A binder for this SMI1/KNR4 family (SUKH-1) protein from Eubacteriales faces a chemically mixed surface. Acidic and basic side chains lie among nonpolar ones, so an antibody must cover the greasy parts without leaving buried charges unpaired.

Target sequence: MYNFIKKTIDNYSISINEIRMVEKKFDIIFPKNLVDFFLKYNGAEIWLCEVNKNNNRYEVAELIPIKYGRLPVEKILRWDIDDGIVEKGMIPIARDRGGNVYYLSVKTGNIVLYYVDDIENPICISSNIDEFLENFIIKK

Starting antibody Fv: VH: QVQLVQSGAEVKKPGSSVKVSCKASGYSTNSVDLNWVRQAPGQGLEWMGEIFLGDLSTYYNEKFKAKATITADKSTSTAYMELSSLRSEDTAVYYCARIRFLSNSGLDYWGQGTTVTVSS VL: DIQMTQSPSSLSASVGDRVTITCRASQDIRFLLNWYQQKPGKAPKLLIYYANKLQSGVPSRFSGSGSGTDFTFTISSLQPEDIATYFCQQTYSNSVTFGGGTKVEIK

Here is the predicted structure of the unmutated complex.
Amino acid sequence: MYNFIKKTIDNYSISINEIRMVEKKFDIIFPKNLVDFFLKYNGAEIWLCEVNKNNNRYEVAELIPIKYGRLPVEKILRWDIDDGIVEKGMIPIARDRGGNVYYLSVKTGNIVLYYVDDIENPICISSNIDEFLENFIIKK
Amino acid sequence: QVQLVQSGAEVKKPGSSVKVSCKASGYSTNSVDLNWVRQAPGQGLEWMGEIFLGDLSTYYNEKFKAKATITADKSTSTAYMELSSLRSEDTAVYYCARIRFLSNSGLDYWGQGTTVTVSS
Amino acid sequence: DIQMTQSPSSLSASVGDRVTITCRASQDIRFLLNWYQQKPGKAPKLLIYYANKLQSGVPSRFSGSGSGTDFTFTISSLQPEDIATYFCQQTYSNSVTFGGGTKVEIK
Repeated sequence: MYNFIKKTIDNYSISINEIRMVEKKFDIIFPKNLVDFFLKYNGAEIWLCEVNKNNNRYEVAELIPIKYGRLPVEKILRWDIDDGIVEKGMIPIARDRGGNVYYLSVKTGNIVLYYVDDIENPICISSNIDEFLENFIIKK
Repeated sequence: QVQLVQSGAEVKKPGSSVKVSCKASGYSTNSVDLNWVRQAPGQGLEWMGEIFLGDLSTYYNEKFKAKATITADKSTSTAYMELSSLRSEDTAVYYCARIRFLSNSGLDYWGQGTTVTVSS
Repeated sequence: DIQMTQSPSSLSASVGDRVTITCRASQDIRFLLNWYQQKPGKAPKLLIYYANKLQSGVPSRFSGSGSGTDFTFTISSLQPEDIATYFCQQTYSNSVTFGGGTKVEIK
């Protein structure tokens, strides 16, 4: 278990079938490493973290769950599709305290940070979800 | 730019029902997450529940689950809250408010409130 | 439900005073704590979200701090227009709760 995980939330566990239902509903195929991530860690509570990219530090405050919580993956996907803010195939996986969202691109596997106030200038943070999680540094 | 406009004040007798509306307009109204909050005279704020207009899913504060029914019409970006079997304790201002866009934390836009008065 | 205990319930202070309001959660809510201002007859207004983030357009004299169970809201220099009731709110639980409010008056 990663050191940045404060606790897992047992009643937030999801099944492979629940992930497949999200894929079908939004016409997105989740890469295997993302599926494995959700099966293990759906909505785990984390310490406040940062990730480093090009001498900049970017905050990570929450992992975004499927199904559970006030703002699960499904709500963000529905917003993105209905409002056209982020292109199809961008799966929300984490956010900071400013409301900015980290997405996994199904096309590239990259983790991309979108700023709520500057949607047109996203930042590629990591080349895959494993690299992203391995680079978490607990803040404070 | 974002506006939440609520229906007008209501005066009701005990035992009746009332339906309050909240229309969202402006940017990002297609899939807004609307919350209902009540405030009895001289009292604090109580969260009643929410509806996500993207798929019409709802979540209720257990205290109000038997009292309130939250619905919406996605085509008009309008949420409704119906209060049943009204009692004098239901006299309050009822607000709708939205979750901060791309954030799960704050209610950043509020309707003007709808006063419901229950009196015999 | 997560109980939010807000202190004091009311206070009076002079213009220019530093005002401090506390909010205590019955369990660890991490950073998921908001502060609202409500003037008489008006809807609440979001001031602070995620414990210490200032909402756009809110004057910098307002600030928040804390994490876990103990949170503080501060007005660094009280102004006449700050007469209002202030509420904390947790959003850690799906069942959202507010603090009881703190009425702030000018002497």

All structures and binding outcomes here are computational predictions, and none has been measured. The prefixes H: and L: mark the heavy and light chains, target residues have no prefix, and numbering is sequential along each chain. The starting Fv is the current lead until a design improves on it.

The first design is H:S31R + H:G54K + H:L102M + L:L32H. H:Ser31 hydrogen-bonds to Trp79 and Asp82, while the other three residues only graze the target. With these edits, predicted binding appears greatly diminished. H:Arg31 and H:Lys54 form salt bridges with Asp83, H:Met102 reaches nonpolar residues, and L:His32 bonds to Glu62. However, H:Ser28, H:Phe52 and L:Tyr92 lose contacts, which may outweigh those gains.

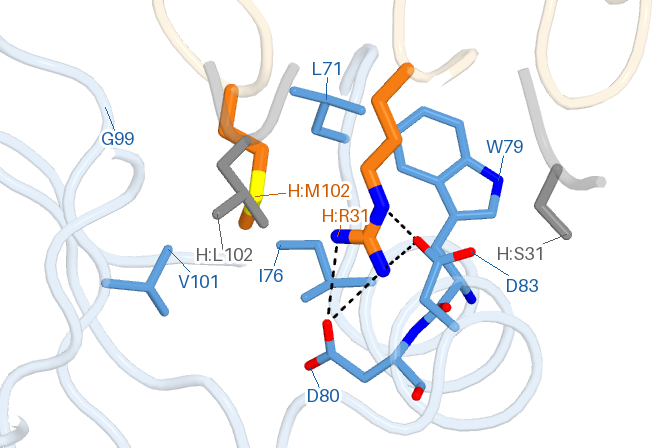
H:L102M and H:S31R near Leu71, Trp79, Asp83 and Val101, with old side chains gray, new ones orange and target residues blue. Only one of the repeated predictions is pictured each time, with dashes for its possible hydrogen bonds; some don't hold up in repeat predictions, and the text doesn't count them.

In H:S31M + H:F52Q, the same serine changes along with a CDR-H2 ring that rests against Lys75 and Arg78. This binder is predicted to underperform the current lead by far. No reliable pose emerges, so the loss of a small hydrogen-bonding group and a flat packing surface is only a possible cause.

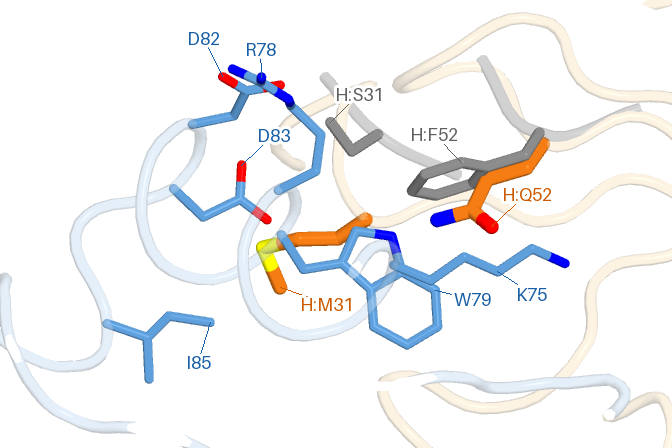
H:S31M and H:F52Q laid onto the earlier pose, near Lys75, Arg78, Trp79 and Asp82.

H:D33V + L:V96I replaces the aspartate paired with Lys75 and enlarges the valine touching Arg70. If tested, it should come out far behind the current lead. Its placement is uncertain, but valine cannot form a salt bridge, which may contribute.

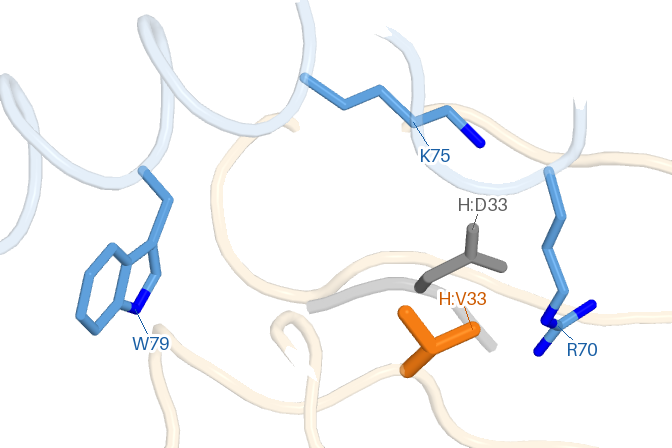
H:D33V with Arg70, Lys75 and Trp79.

H:S28G + H:F101H alters a serine bonded to Asp83 and a CDR-H3 ring lying against Ile85 and Val116. In the presence of these edits, modelled binding appears enhanced. H:Gly28 gives up the hydrogen bond, while H:His101 keeps Ile85 and meets Trp79, and H:Ser31 settles against Asp82. Smaller residues may let the loops fit this helix more closely. Both edits are carried forward.

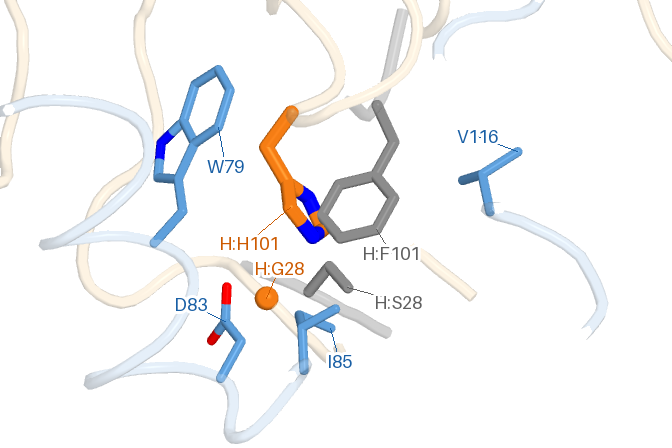
H:F101H and H:S28G with Trp79, Asp83, Ile85 and Val116.

Next comes H:G28N + H:N30Q + H:S31W + H:S103R. H:Ser31 sits against Trp79 and Asp82, whereas the other positions make only glancing contact. The binder is expected to fall far short of the current lead. Its pose is unresolved, though every edit adds bulk, making crowding plausible.

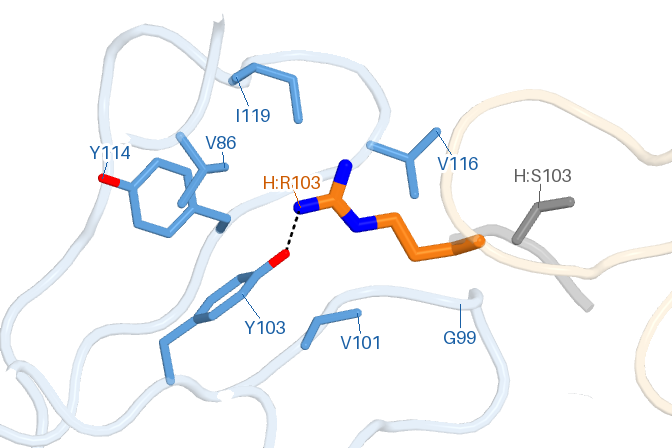
H:S103R with Gly99, Val101, Tyr103 and Tyr114.

L:F31L + L:L32F swaps two CDR-L1 neighbours: a ring covering Ala61, Glu62 and Arg97, and a leucine skimming Glu62. This design should finish far behind the current lead in a binding test. L:Phe32 contacts Glu62, but L:Leu31 hardly reaches Arg97, and L:Tyr92 loses contacts with Lys7 and Glu45. The relocated ring apparently cannot do the original's job.

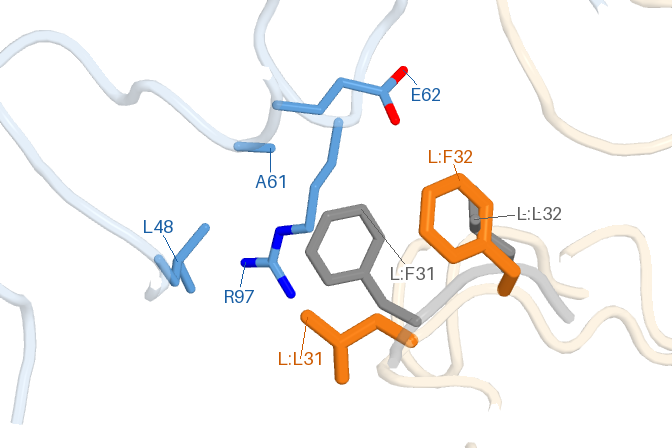
L:F31L and L:L32F with Leu48, Ala61, Glu62 and Arg97.

H:N30S + H:D33G + H:L102Y + L:F31Y changes a lightly engaged asparagine, the partner of Lys75, a leucine touching Val101 and the ring beside Arg97. Predicted binding appears sharply diminished. Without a dependable pose the cause stays open, although the deleted salt bridge is again a suspect.

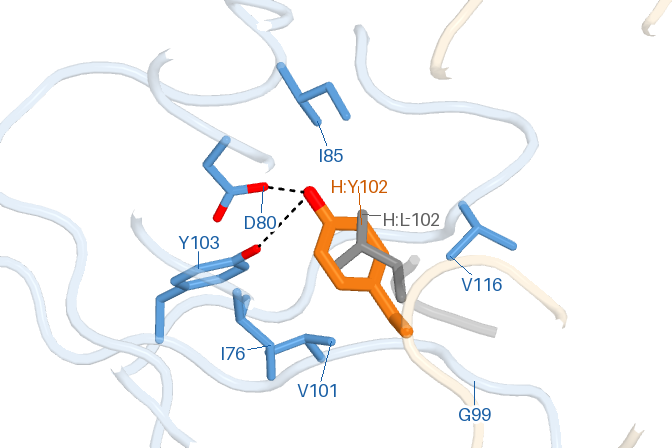
H:L102Y with Ile85, Val101, Tyr103 and Val116.

L:Y50G + L:Y92F edits two tyrosines. L:Tyr50 bonds to Glu62 and leans on Arg97, and L:Tyr92 bonds to Lys7 and Glu45. The binder is predicted to underperform the current lead. L:Gly50 scarcely meets Arg97, and L:Phe92 holds no lasting contact. Modest heavy-chain gains seem unable to replace the missing ring and hydroxyls.

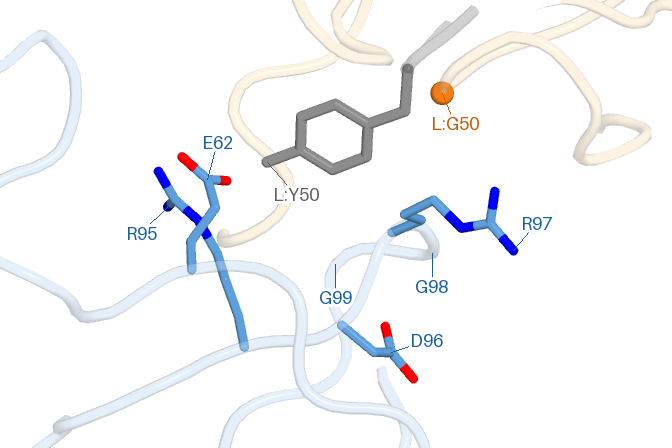
L:Y50G with Glu62 and the stretch from Arg95 to Gly99.

L:V96L alone lengthens the CDR-L3 side chain beside Arg70. If tested, it should come out far behind the current lead. Leucine still touches Arg70, and L:Tyr92 loses its packing against Glu45. These contacts hardly explain so large a drop, though the position may be sensitive to shape.

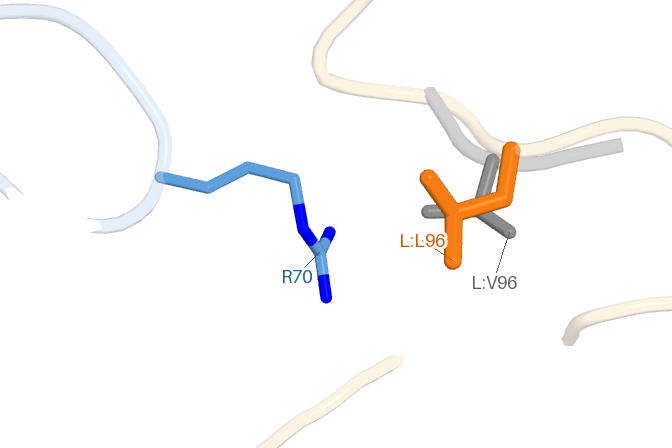
L:V96L beside Arg70.

H:R100P + H:L102F changes an arginine that brushes Trp79 and the leucine on Val101. With this pair, computed binding appears enhanced. H:Pro100 remains peripheral, but H:Phe102 spreads across Ile85, Gly99, Val101, Val116 and Ile119, and the CDR-H1 backbone gains hydrogen bonds to Asp83. The ring probably fills a hydrophobic patch while proline may steady the loop, though their shares cannot be separated. Methionine and tyrosine here accompanied losses, but among different edits. The pair joins the current lead.

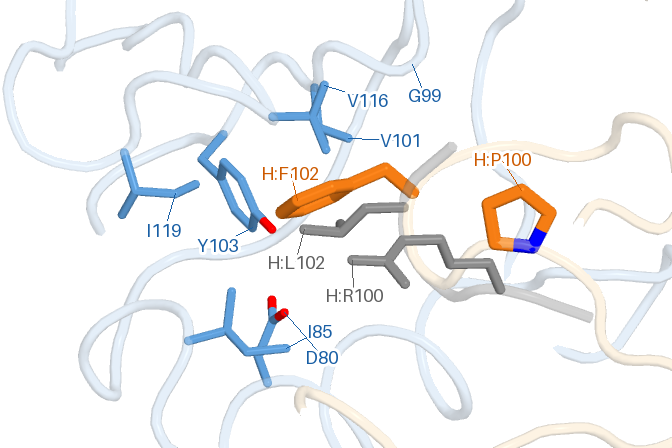
H:L102F and H:R100P with Ile85, Val101, Val116 and Ile119.

L:K53T replaces a CDR-L2 lysine lying against Arg97, positive beside positive. The binder is predicted to outbind the current lead. L:Thr53 hydrogen-bonds to the backbone of Arg97, and L:Tyr49 gains a bond to that of Gly98. Relief of repulsion and these new bonds likely outweigh contacts lost elsewhere. The edit is kept.

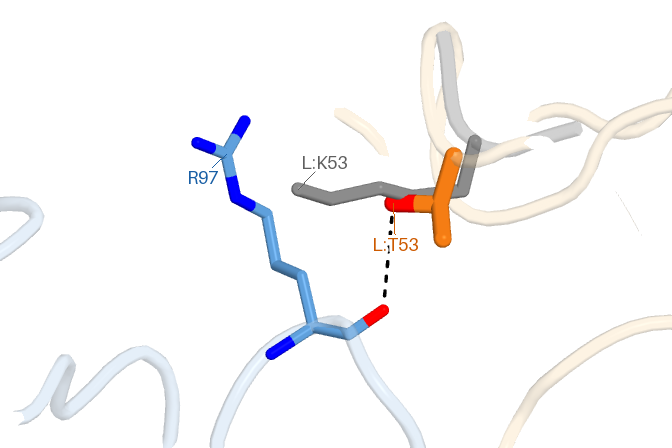
L:K53T beside Arg97.

In H:T29V + H:D33E, the old threonine bonds to Asp83 through its backbone, and the aspartate pairs with Lys75 while touching Trp79. Testing should place this design behind the current lead. All these interactions survive, so the contacts do not explain the decline. Glutamate's extra length could be harder to accommodate.

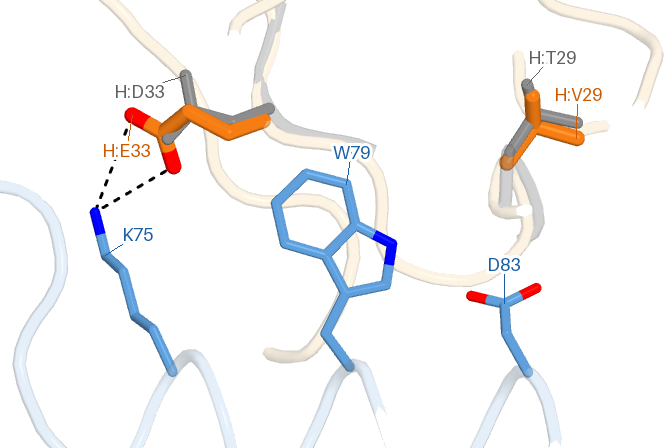
H:D33E and H:T29V with Lys75, Trp79 and Asp83.

L:L32K puts a positive charge where leucine only skims Glu62. In its presence, predicted binding appears diminished. The lysine does form a salt bridge with Glu62, but an ion pair may not repay the cost of stripping water from both charges.

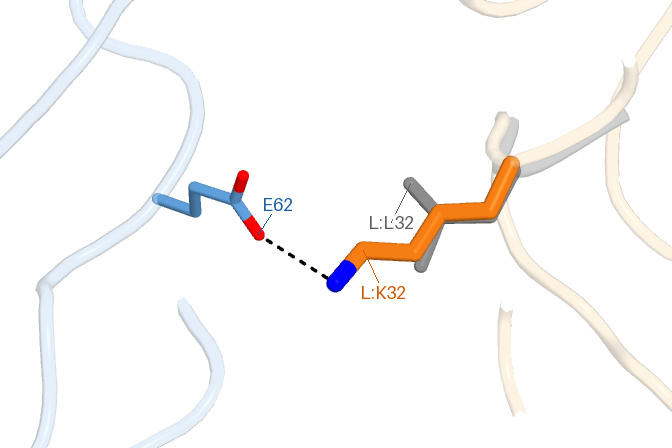
L:L32K beside Glu62.

H:G28L + L:F31E + L:L32M + L:V96T spans both chains. H:Gly28 makes a backbone bond to Trp79, L:Phe31 covers Leu48, Ala61, Glu62 and Arg97, L:Leu32 lies near Glu62, and L:Val96 meets Arg70. The binder is expected to underperform the current lead badly. H:Leu28 touches Asp83 as neighbouring backbone bonds to that residue disappear, L:Glu31 disengages, and the other two positions contact much as before. A rearranged CDR-H1 and the missing ring are plausible causes.

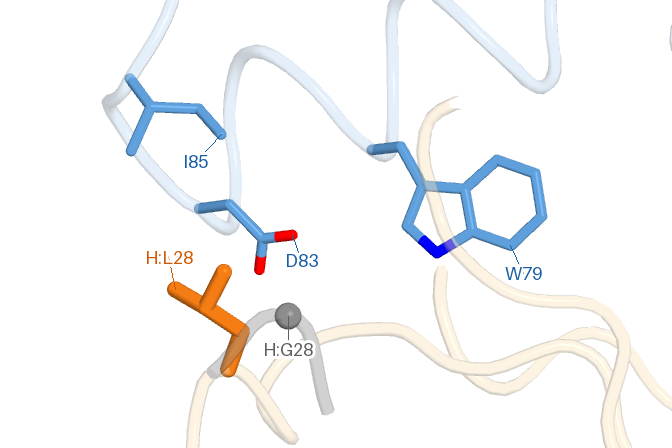
H:G28L with Trp79, Asp83 and Ile85.

H:N30E + H:F52Q + H:G54D + L:S93I replaces an asparagine bonded to Asp83, the ring across Lys75, Arg78 and Trp79, and two marginal residues. If tested, it should come out far behind the current lead. No trustworthy pose is available, but adding acids near Asp82 and Asp83 and removing the ring could both hurt.

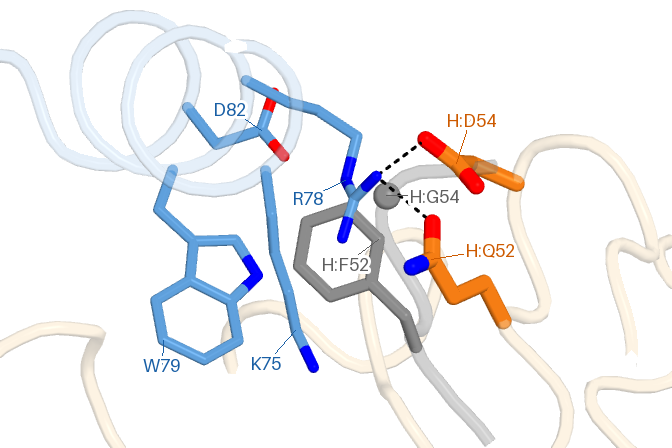
H:F52Q and H:G54D with Lys75, Arg78, Trp79 and Asp82.

In H:L34I + H:H101V + H:S103G + L:N52S, only the histidine starts firmly engaged, touching Trp79 and Ile85 and bonding to Asp80. With these edits, modelled binding appears enhanced. H:Val101 keeps the nonpolar contacts without the hydrogen bond, and the other edited residues contact little or nothing. H:Phe102 now reaches Tyr114 and H:Asn30 meets Asp82, suggesting better-seated loops, although no single edit can be credited. All four are retained.

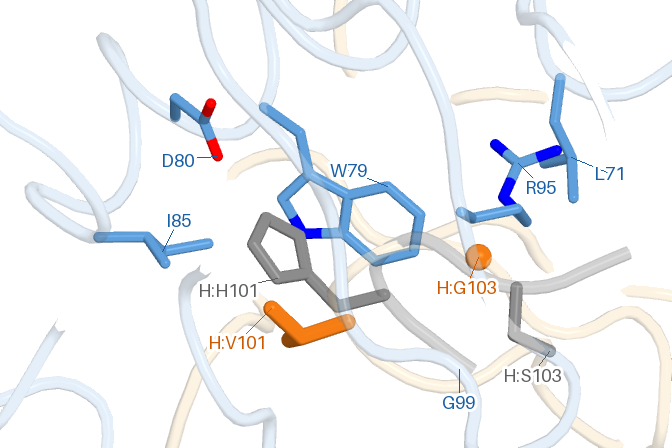
H:H101V and H:S103G with Leu71, Trp79, Asp80, Ile85 and Arg95.

This design is the best overall and is predicted to bind far better than the start, with a confidently modelled interface. It carries H:S28G + H:L34I + H:R100P + H:F101V + H:L102F + H:S103G + L:N52S + L:K53T.

Final sequence: VH: QVQLVQSGAEVKKPGSSVKVSCKASGYGTNSVDINWVRQAPGQGLEWMGEIFLGDLSTYYNEKFKAKATITADKSTSTAYMELSSLRSEDTAVYYCARIPVFGNSGLDYWGQGTTVTVSS VL: DIQMTQSPSSLSASVGDRVTITCRASQDIRFLLNWYQQKPGKAPKLLIYYASTLQSGVPSRFSGSGSGTDFTFTISSLQPEDIATYFCQQTYSNSVTFGGGTKVEIK

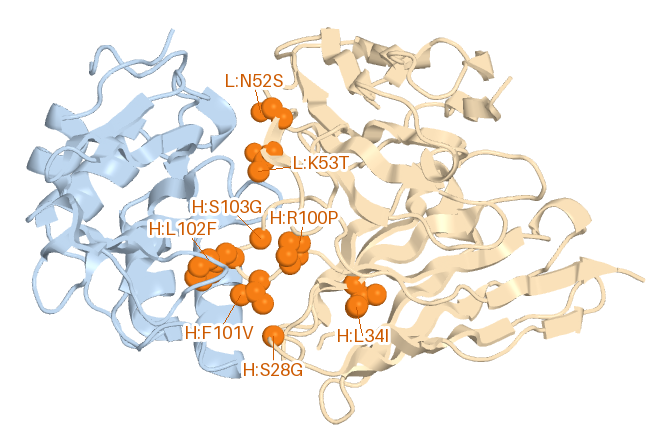
The final complex, with the target pale blue, the binder pale orange and side chains that differ from the start as orange spheres.

The predictions favor a nonpolar CDR-H3, with H:Val101 against Trp79 and Ile85 and H:Phe102 in the patch around Val101, Tyr114, Val116 and Ile119. Beside it, they favor compact residues from H:Gly28 to H:Ser31, whose backbone bonds to Trp79 and Asp83. Arg70 and Lys75 are served by the acids H:Asp33 and H:Glu50, flanked by H:Phe52 and L:Val96. Arg97 suits the rings of L:Phe31 and L:Tyr50 and the neutral, polar L:Thr53, while the hydroxyls of L:Tyr50 and L:Tyr92 can satisfy Glu62 and Glu45.

Single edits argue against lysine in place of L:Thr53 or L:Leu32, and against leucine in place of L:Val96. Combined edits suggest, less directly, avoiding bulk at H:Ser31, replacement of H:Asp33 and loss of the rings at H:Phe52, L:Phe31 and L:Tyr50. On this surface, the predictions favor close packing and relief of repulsion over additional salt bridges.